The target is a DUF2188 domain-containing protein from Paenibacillus.

Target sequence: MEDERKHNIHITPGEDGGWDIQGSGGRKLSHHRTKEEAGHAGRAEAKKAHTELKIHNKDGRISESVSYGNDPFPPKG

Starting antibody Fv, with heavy (HC) and light (LC) chains each numbered sequentially: VH: QVQLVQSGSEVKKPGASVKVSCKASGYSLAYFHMSWVRQAPGQGLEWMGWIFAYERSTKYGNNLQGRVTVTTDTSTATAYMEVRSLTSDDTAVYYCARGGQFGRPSNLDVWGQGTLVTVSS VL: DVVMTQSPLSLPVTLGQPASISCRSSQSLLDSDGDISLNWFQQRPGQSPRRLIYKASKRSSGVPDRFSGSGSGTTFTLKISRVEAEDVGIYYCMQGINGRLTFGQGTKVEIK

Folding the sequences together gives this model.
């Protein structure tokens, strides 16, 4: 029980195409046709939750990681 | 492309353990479930368990609970499955199979080539 | 665990004719996202299983359109519209509704 809870937001490829917004525990929050639409929605969710946004490539690797709002001086990297 | 390559066949005596490896390439192992499925000679498929490294979560089939451990080493993109206290009933081909991301463990869209484990005295 | 029951367990078929395999689950496979957690796999002799159908009716990439899946609730069907020699093998349904996976017993398809 060491994890204090930030619930990172992930943008992942959808199983049937498109892009999914994933919340804590892998819960799908929404689905979007394009990566740009998913980006907009994912940033909004991460800002609302004061957590990190992780954007995945089609192969599952993270291409971008951005922290929103719970640390006024977030660590680099 | 996405590929799962397993370690070679093994011959074991009853009471021993076996650890099979599954090397993933073409995708990020950490963000997908990895399932293990076995098939005894002439028999059907039996799900043994899965691991989801990102959330450090595992789930196991009921008939093998307690003797099976699944793990990953994300630095080498390799999943492992160990069966302890082997009996002749554990003779089977063991497969790794990729599940889905996050809350989607089932999928099994990519399979390894299989590893024959023979348990005999 | 959810029990998956296939019928028939052995299915001799004639080349060029349709074939149908049934799978029944002990409980509904409809998940909270509205998707059906039912997959079909083909295992040709000496090979690893290959996914044919996911979400009960969706064809995996590279799977010929002579394969189709249908069903809802607890009853599901895999159909081959016109059997070819390469379709010989064992077919499995699999459920994953609660994150725990179970397979049907398998249906052996062979040319008569």
């Amino acid at each position: 029980m060491e994890d204090e809870r930030k619930h990172n937001i992930h943008i992942t490829p959808g199983e049937d195409g498109g892009w999914d917004i994933q919340g804590s525990g892998g819960r799908k929050l929404s689905h979007h046709r394009t990566k740009e639409e998913a980006g907009h929605a994912g940033r909004a969710e991460a800002k609302k939750a004061h957590t990190e946004l992780k954007i995945h490539n089609k192969d599952g690797r993270i291409s971008e990681s951005v922290s929103y709002g719970n640390d006024p001086f977030p660590p680099k990297g | 492309q996405v590929q799962l390559v397993q370690s070679g066949s093994e011959v074991k005596k009853p009471g021993a353990s076996v650890k099979v490896s599954c090397k993933a390439s073409g995708y990020s192992l950490a963000y997908f479930h990895m399932s293990w499925v076995r098939q005894a000679p002439g028999q059907g498929l039996e799900w043994m368990g899965w691991i989801f490294a990102y959330e450090r979560s595992t789930k196991y089939g009921n008939n093998l609970q307690g003797r099976v451990t699944v793990t990953t080493d994300t630095s080498t993109a390799t999943a492992y499955m160990e069966v302890r206290s082997l009996t002749s009933d554990d003779t089977a081909v063991y497969y790794c199979a990729r599940g889905g991301q996050f809350g989607r463990p089932s999928n099994l869209d990519v399979w390894g080539q299989g590893t024959l484990v023979t348990v005999s005295s | 665990d959810v029990v998956m029951t296939q019928s028939p367990l052995s299915l001799p078929v004639t080349l060029g004719q349709p074939a149908s395999i049934s799978c029944r689950s002990s409980q509904s496979l409809l998940d909270s996202d509205g998707d059906i957690s039912l997959n079909w796999f083909q295992q040709r002799p000496g090979q690893s299983p290959r996914r044919l159908i996911y979400k009960a009716s969706k064809r995996s990439s590279g799977v010929p359109d002579r394969f189709s899946g249908s069903g809802s609730g607890t009853t599901f069907t895999l159909k081959i519209s016109r059997v070819e020699a390469e379709d010989v093998g064992i077919y499995y349904c699999m459920q994953g509704i609660n994150g725990r996976l179970t397979f049907g017993q398998g249906t052996k398809v062979e040319i008569k």

All structures and effects on binding described here are computed predictions, not laboratory measurements.

## Round 1: HC Y54F

HC Y54 in CDR-H2 rests against target H10 and hydrogen-bonds to it, and this swap removes its hydroxyl. Predicted affinity decreases relative to the starting design, which remains the running best.

The phenylalanine touches target R5 and H10 but makes no hydrogen bond, and HC F32 loses contact with target G60. This site may prefer a ring that carries a polar group.

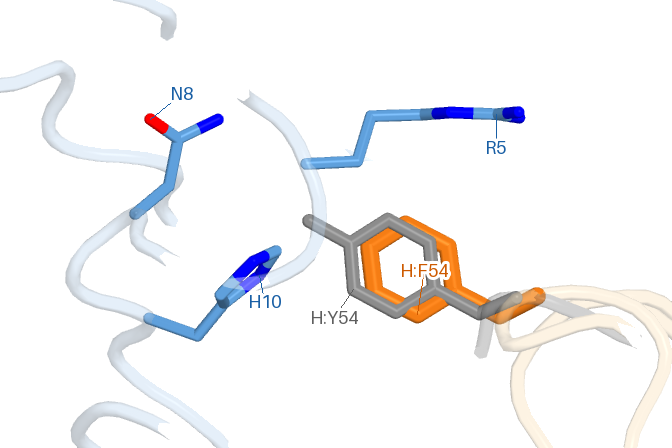
HC Y54F, with the old side chain in gray, the new one in orange, and target R5, N8 and H10 in blue. In every panel, a dashed line is a polar contact in that particular model; the text goes by what most predictions agree on, which may be fewer bonds.

## Round 2: HC S28Y

HC S28 in CDR-H1 makes a backbone-to-backbone hydrogen bond with target D59 and sits against G60 and R61. With tyrosine installed, the Fv is predicted to be an inferior binder, so serine stays.

The backbone bond and the contact with target R61 survive, but packing on G60 is lost. New polar contacts elsewhere, including a salt bridge from LC D35 to target K28, do not compensate. A small residue probably fits this target loop better.

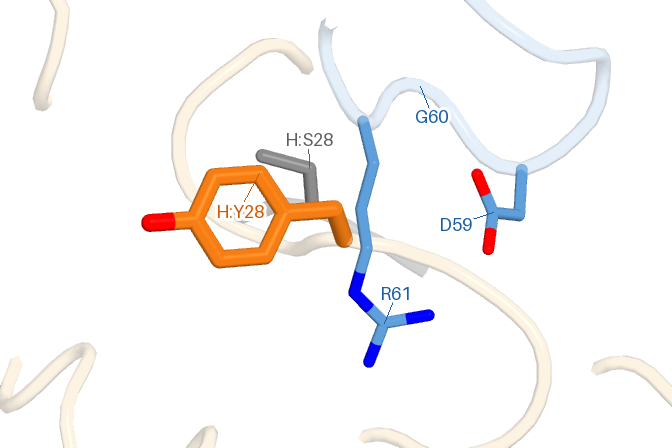
HC S28Y beside target D59, G60 and R61.

## Round 3: HC N107S

HC N107 in CDR-H3 only grazes target E15. Shortening it to serine is predicted to be a roughly neutral change, and the swap is not kept.

The serine has no stable contact with the target, so presumably there is little to lose here.

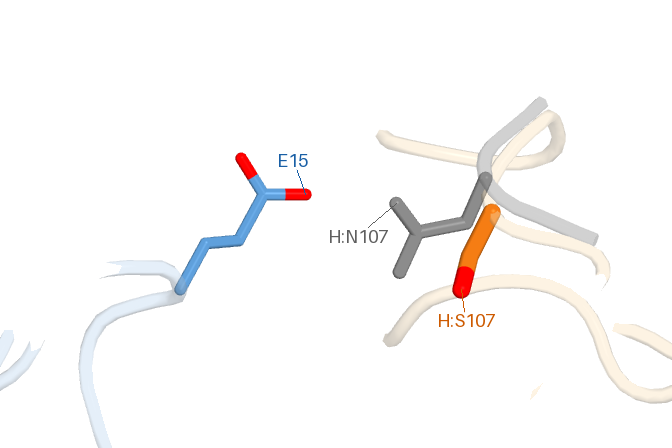
HC N107S with target E15.

## Round 4: HC Q101M

HC Q101 in CDR-H3 leans on target T12. Modeling suggests that the Fv gains affinity with methionine here, and this becomes the running best.

The methionine keeps target T12 and also reaches P13 and H56, while HC F32 picks up target D59. A flexible, nonpolar side chain likely settles against these proline and histidine rings better than an amide does.

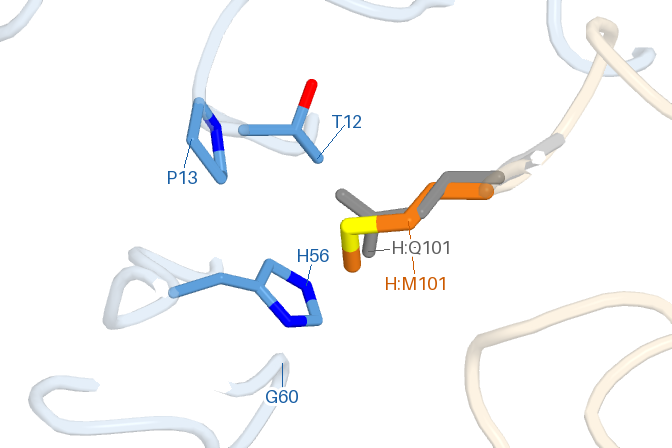
HC Q101M among target T12, P13, H56 and G60.

## Round 5: HC G103N and N107S

Both CDR-H3 positions are peripheral: HC G103 brushes target G26, and HC N107 brushes target E15. Under the two swaps, the interface is expected to become stronger, and both are carried forward.

HC N103 lightly touches target Q22, G26 and K28, and HC S107 just reaches target E15, which hardly explains the gain. Round 3 points toward G103N as the cause, but that swap is not tested alone.

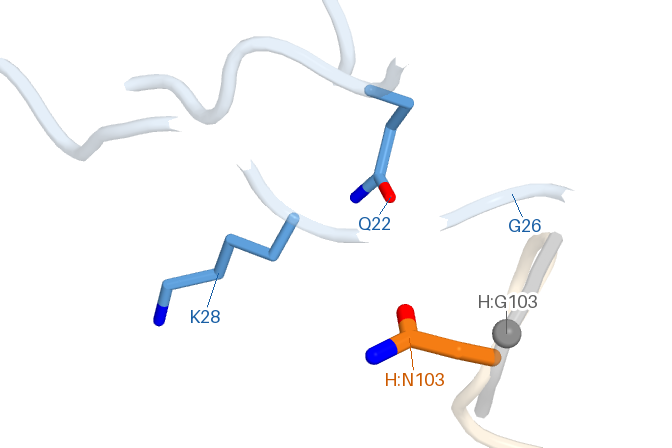
HC G103N near target Q22, G26 and K28.

## Round 6: HC N103Y

The new HC N103, in loose contact with target Q22, G26 and K28, becomes tyrosine. Computed affinity falls below that of the running best, so asparagine stays.

The tyrosine packs against target D20 and Q22 and hydrogen-bonds to D20. However, HC F102 loses target G26, and HC R104 loses its hydrogen bond to the target P13 backbone and its packing on E15. The bulky ring seems to gain contacts at its neighbors' expense.

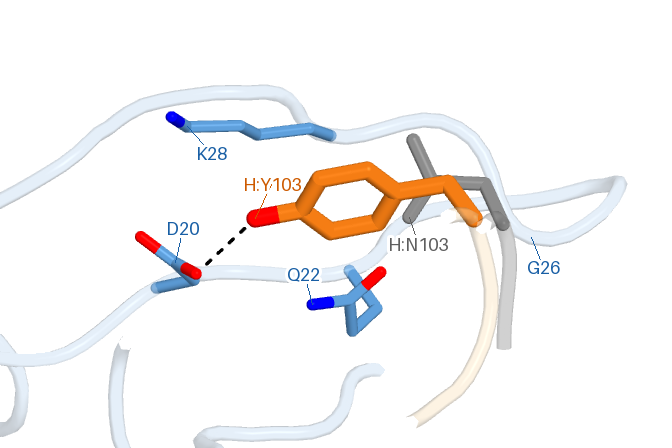
HC N103Y with target D20, Q22, G26 and K28.

## Round 7: HC Y54H

In the running best, HC Y54 lies against target R5 and H10, hydrogen-bonding to H10 and, through its backbone, to R5. With histidine installed, the Fv is predicted to be an about equivalent binder, and tyrosine is retained.

The histidine only skims those two residues, so the tyrosine's hydrogen bonds appear dispensable. A polar ring may be enough, although the contacts do not show why.

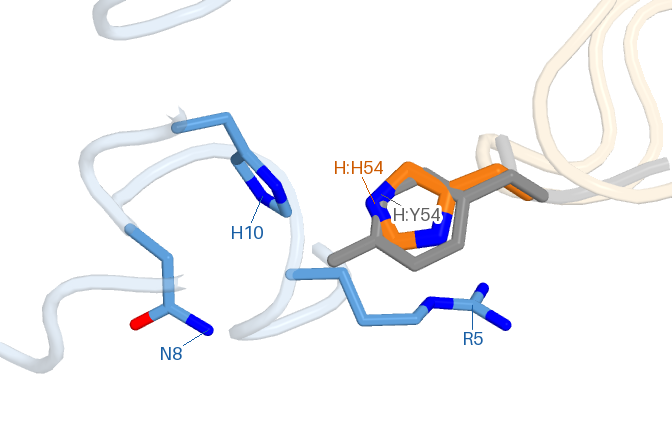
HC Y54H beside target R5, N8 and H10.

## Round 8: HC Y31F and Y54M

HC Y31 in CDR-H1 packs against target H56 and I62, while HC Y54 engages target R5 and H10. The prediction for replacing both is a worse binder, and neither swap is kept.

HC F31 holds its old partners and adds target G60 and R61, whereas HC M54 scarcely reaches target H10. Losing the polar ring at HC 54 is a plausible cause, but the two effects cannot be separated.

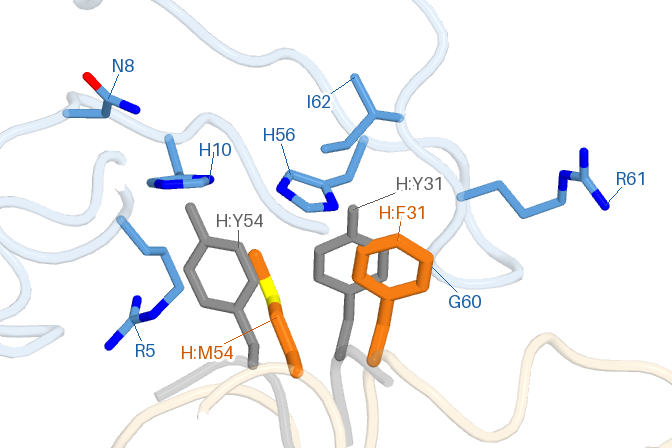
HC Y31F and Y54M with target R5, H10, H56, G60, R61 and I62.

## Round 9: HC S28W

Tryptophan replaces HC S28, which bonds to the target D59 backbone and touches G60 and R61. Modeling suggests that the Fv loses affinity, so the swap is dropped.

The tryptophan keeps the backbone bond and adds packing and another hydrogen bond to target D59. Like tyrosine, though, it gives up target G60, which again suggests that a close fit matters more here than extra contacts.

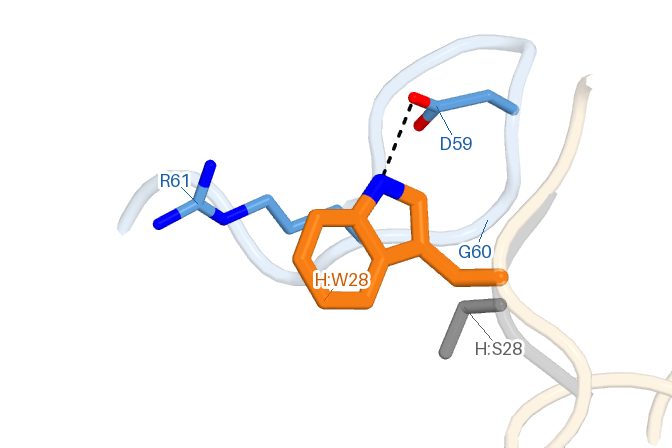
HC S28W beside target D59, G60 and R61.

## Round 10: HC M101S and F102N

HC M101 covers target T12, P13 and H56, and its neighbor HC F102 spans target H10, T12, Q22 and G26. Under these swaps, the modeled interface becomes much weaker, and the running best stands.

Both new residues contact only target Q22, the serine through a backbone hydrogen bond and the asparagine by packing. Smaller polar side chains apparently cannot cover the face of the target's strands as the hydrophobic pair does.

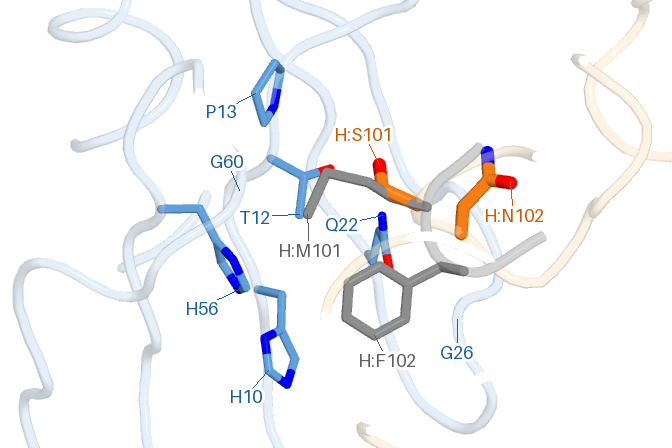
HC M101S and F102N with target H10, T12, P13, Q22, G26 and H56.

## Round 11: HC Y27H and M101G

HC Y27 in CDR-H1 rests on target D59, and HC M101 on target T12, P13 and H56. Predicted affinity drops far below that of the running best, and both swaps are discarded.

The histidine only grazes target D59, and the glycine makes no lasting contact. Stripping away the methionine's packing and loosening CDR-H3 could explain the drop, though Y27H may contribute.

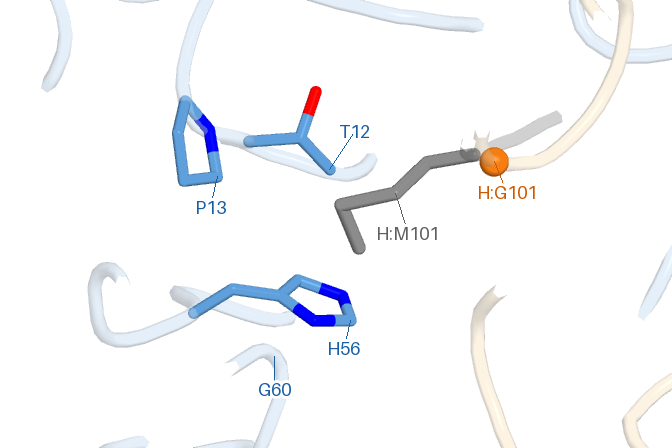
HC M101G with target T12, P13, H56 and G60.

## Round 12: LC K55Y

LC K55 in CDR-L2 forms salt bridges with target E15 and D16. With tyrosine in its place, the Fv is expected to be an inferior binder, so lysine stays.

The tyrosine finds no steady partner on the target. This acidic loop most likely needs a positive charge opposite it, which a neutral ring cannot supply.

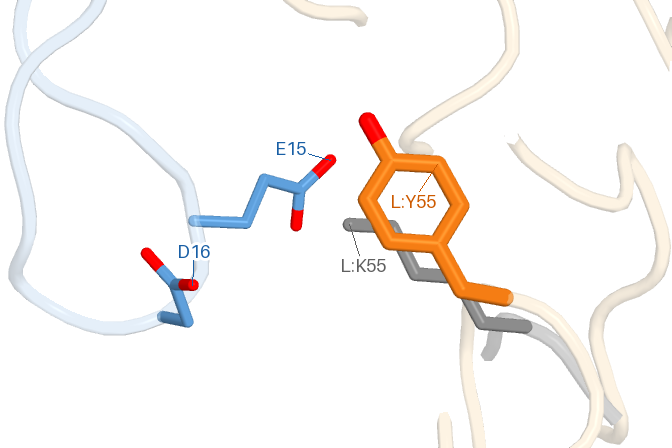
LC K55Y with target E15 and D16.

## Round 13: HC Y54E and M101I

These swaps replace HC Y54, on target R5 and H10, and HC M101, on target T12, P13 and H56. The pair is predicted to give a worse binder and is not kept.

The glutamate makes slight contact with target H10 and no salt bridge to R5, while the isoleucine retains only target T12. The missing ring and isoleucine's shorter, branched shape could each be responsible.

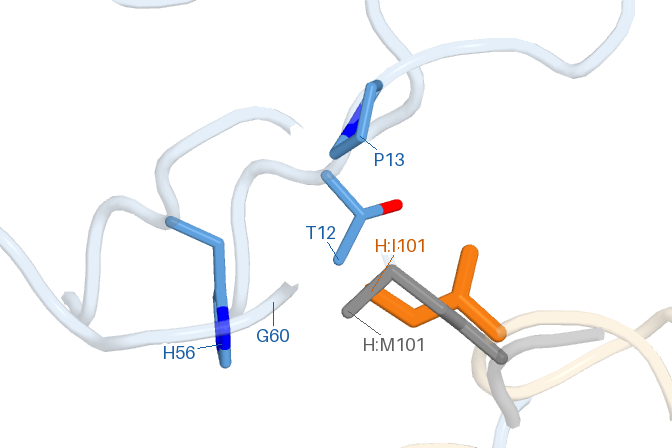
HC M101I among target T12, P13, H56 and G60.

## Round 14: HC M101Y and R104N

HC M101 packs against target T12, P13 and H56. HC R104, also in CDR-H3, forms a salt bridge with target D20, bonds to the P13 backbone and lies along E15. Modeling suggests a large loss of affinity when both are swapped, so the running best is unchanged.

The tyrosine keeps the methionine's partners and adds hydrogen bonds to target H56 and the G60 backbone. The asparagine, however, only brushes target E15, and HC S28 loses its backbone bond to target D59. The lost charge may be to blame, or the larger ring may displace CDR-H1.

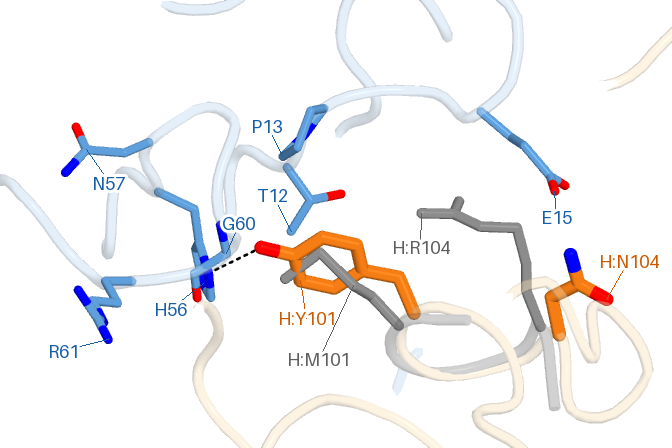
HC M101Y and R104N with target T12, P13, E15, H56 and G60.

## Round 15: HC E55F

HC E55 in CDR-H2 makes only glancing contact with target K6, G25 and G26. Under the swap to phenylalanine, the interface is predicted to become stronger, and this becomes the running best.

The ring packs against all three residues, although LC K58 loses its salt bridge to target D16. Glycines leave their backbone exposed and lysine has a long aliphatic stem, which probably suits a flat ring better than a carboxylate.

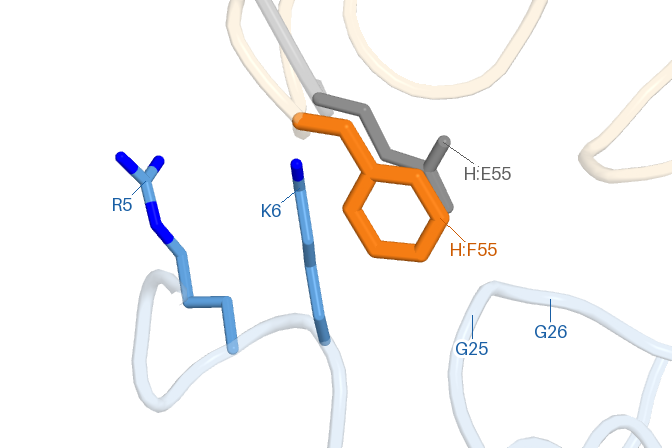
HC E55F beside target R5, K6, G25 and G26.

## What the predictions favor

The best design overall carries HC E55F, Q101M, G103N and N107S. It has a confidently modeled interface and is predicted to bind far better than the starting Fv.

Final sequence: VH: QVQLVQSGSEVKKPGASVKVSCKASGYSLAYFHMSWVRQAPGQGLEWMGWIFAYFRSTKYGNNLQGRVTVTTDTSTATAYMEVRSLTSDDTAVYYCARGGMFNRPSSLDVWGQGTLVTVSS VL: DVVMTQSPLSLPVTLGQPASISCRSSQSLLDSDGDISLNWFQQRPGQSPRRLIYKASKRSSGVPDRFSGSGSGTTFTLKISRVEAEDVGIYYCMQGINGRLTFGQGTKVEIK

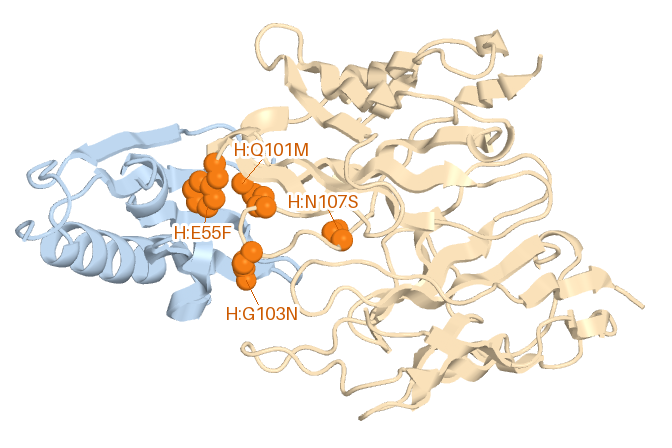
The whole final complex, with the target in pale blue, the binder in pale orange and the changed side chains as orange spheres.

The predictions favor a hydrophobic center, with a long, flexible HC M101 on target T12, P13 and H56, and an aromatic HC F102 across target H10, T12 and Q22. In CDR-H2, they favor a polar ring at HC 54, either tyrosine or histidine, and phenylalanine at HC 55 against target K6, G25 and G26.

On one flank, the target's acidic E15, D16 and D20 are best met by the positive charges of LC K55 and HC R104. On the other, a small HC S28 lets CDR-H1 lie close to the target loop from D59 to R61.

The models disfavor bulky rings at HC 28 and 103, as well as combinations that shrink the hydrophobic center or remove the charge at HC 104. Replacing the lysine at LC 55 with a neutral ring also costs predicted affinity. Extra contacts at a swapped residue are no guarantee of a gain, so check what its neighbors lose.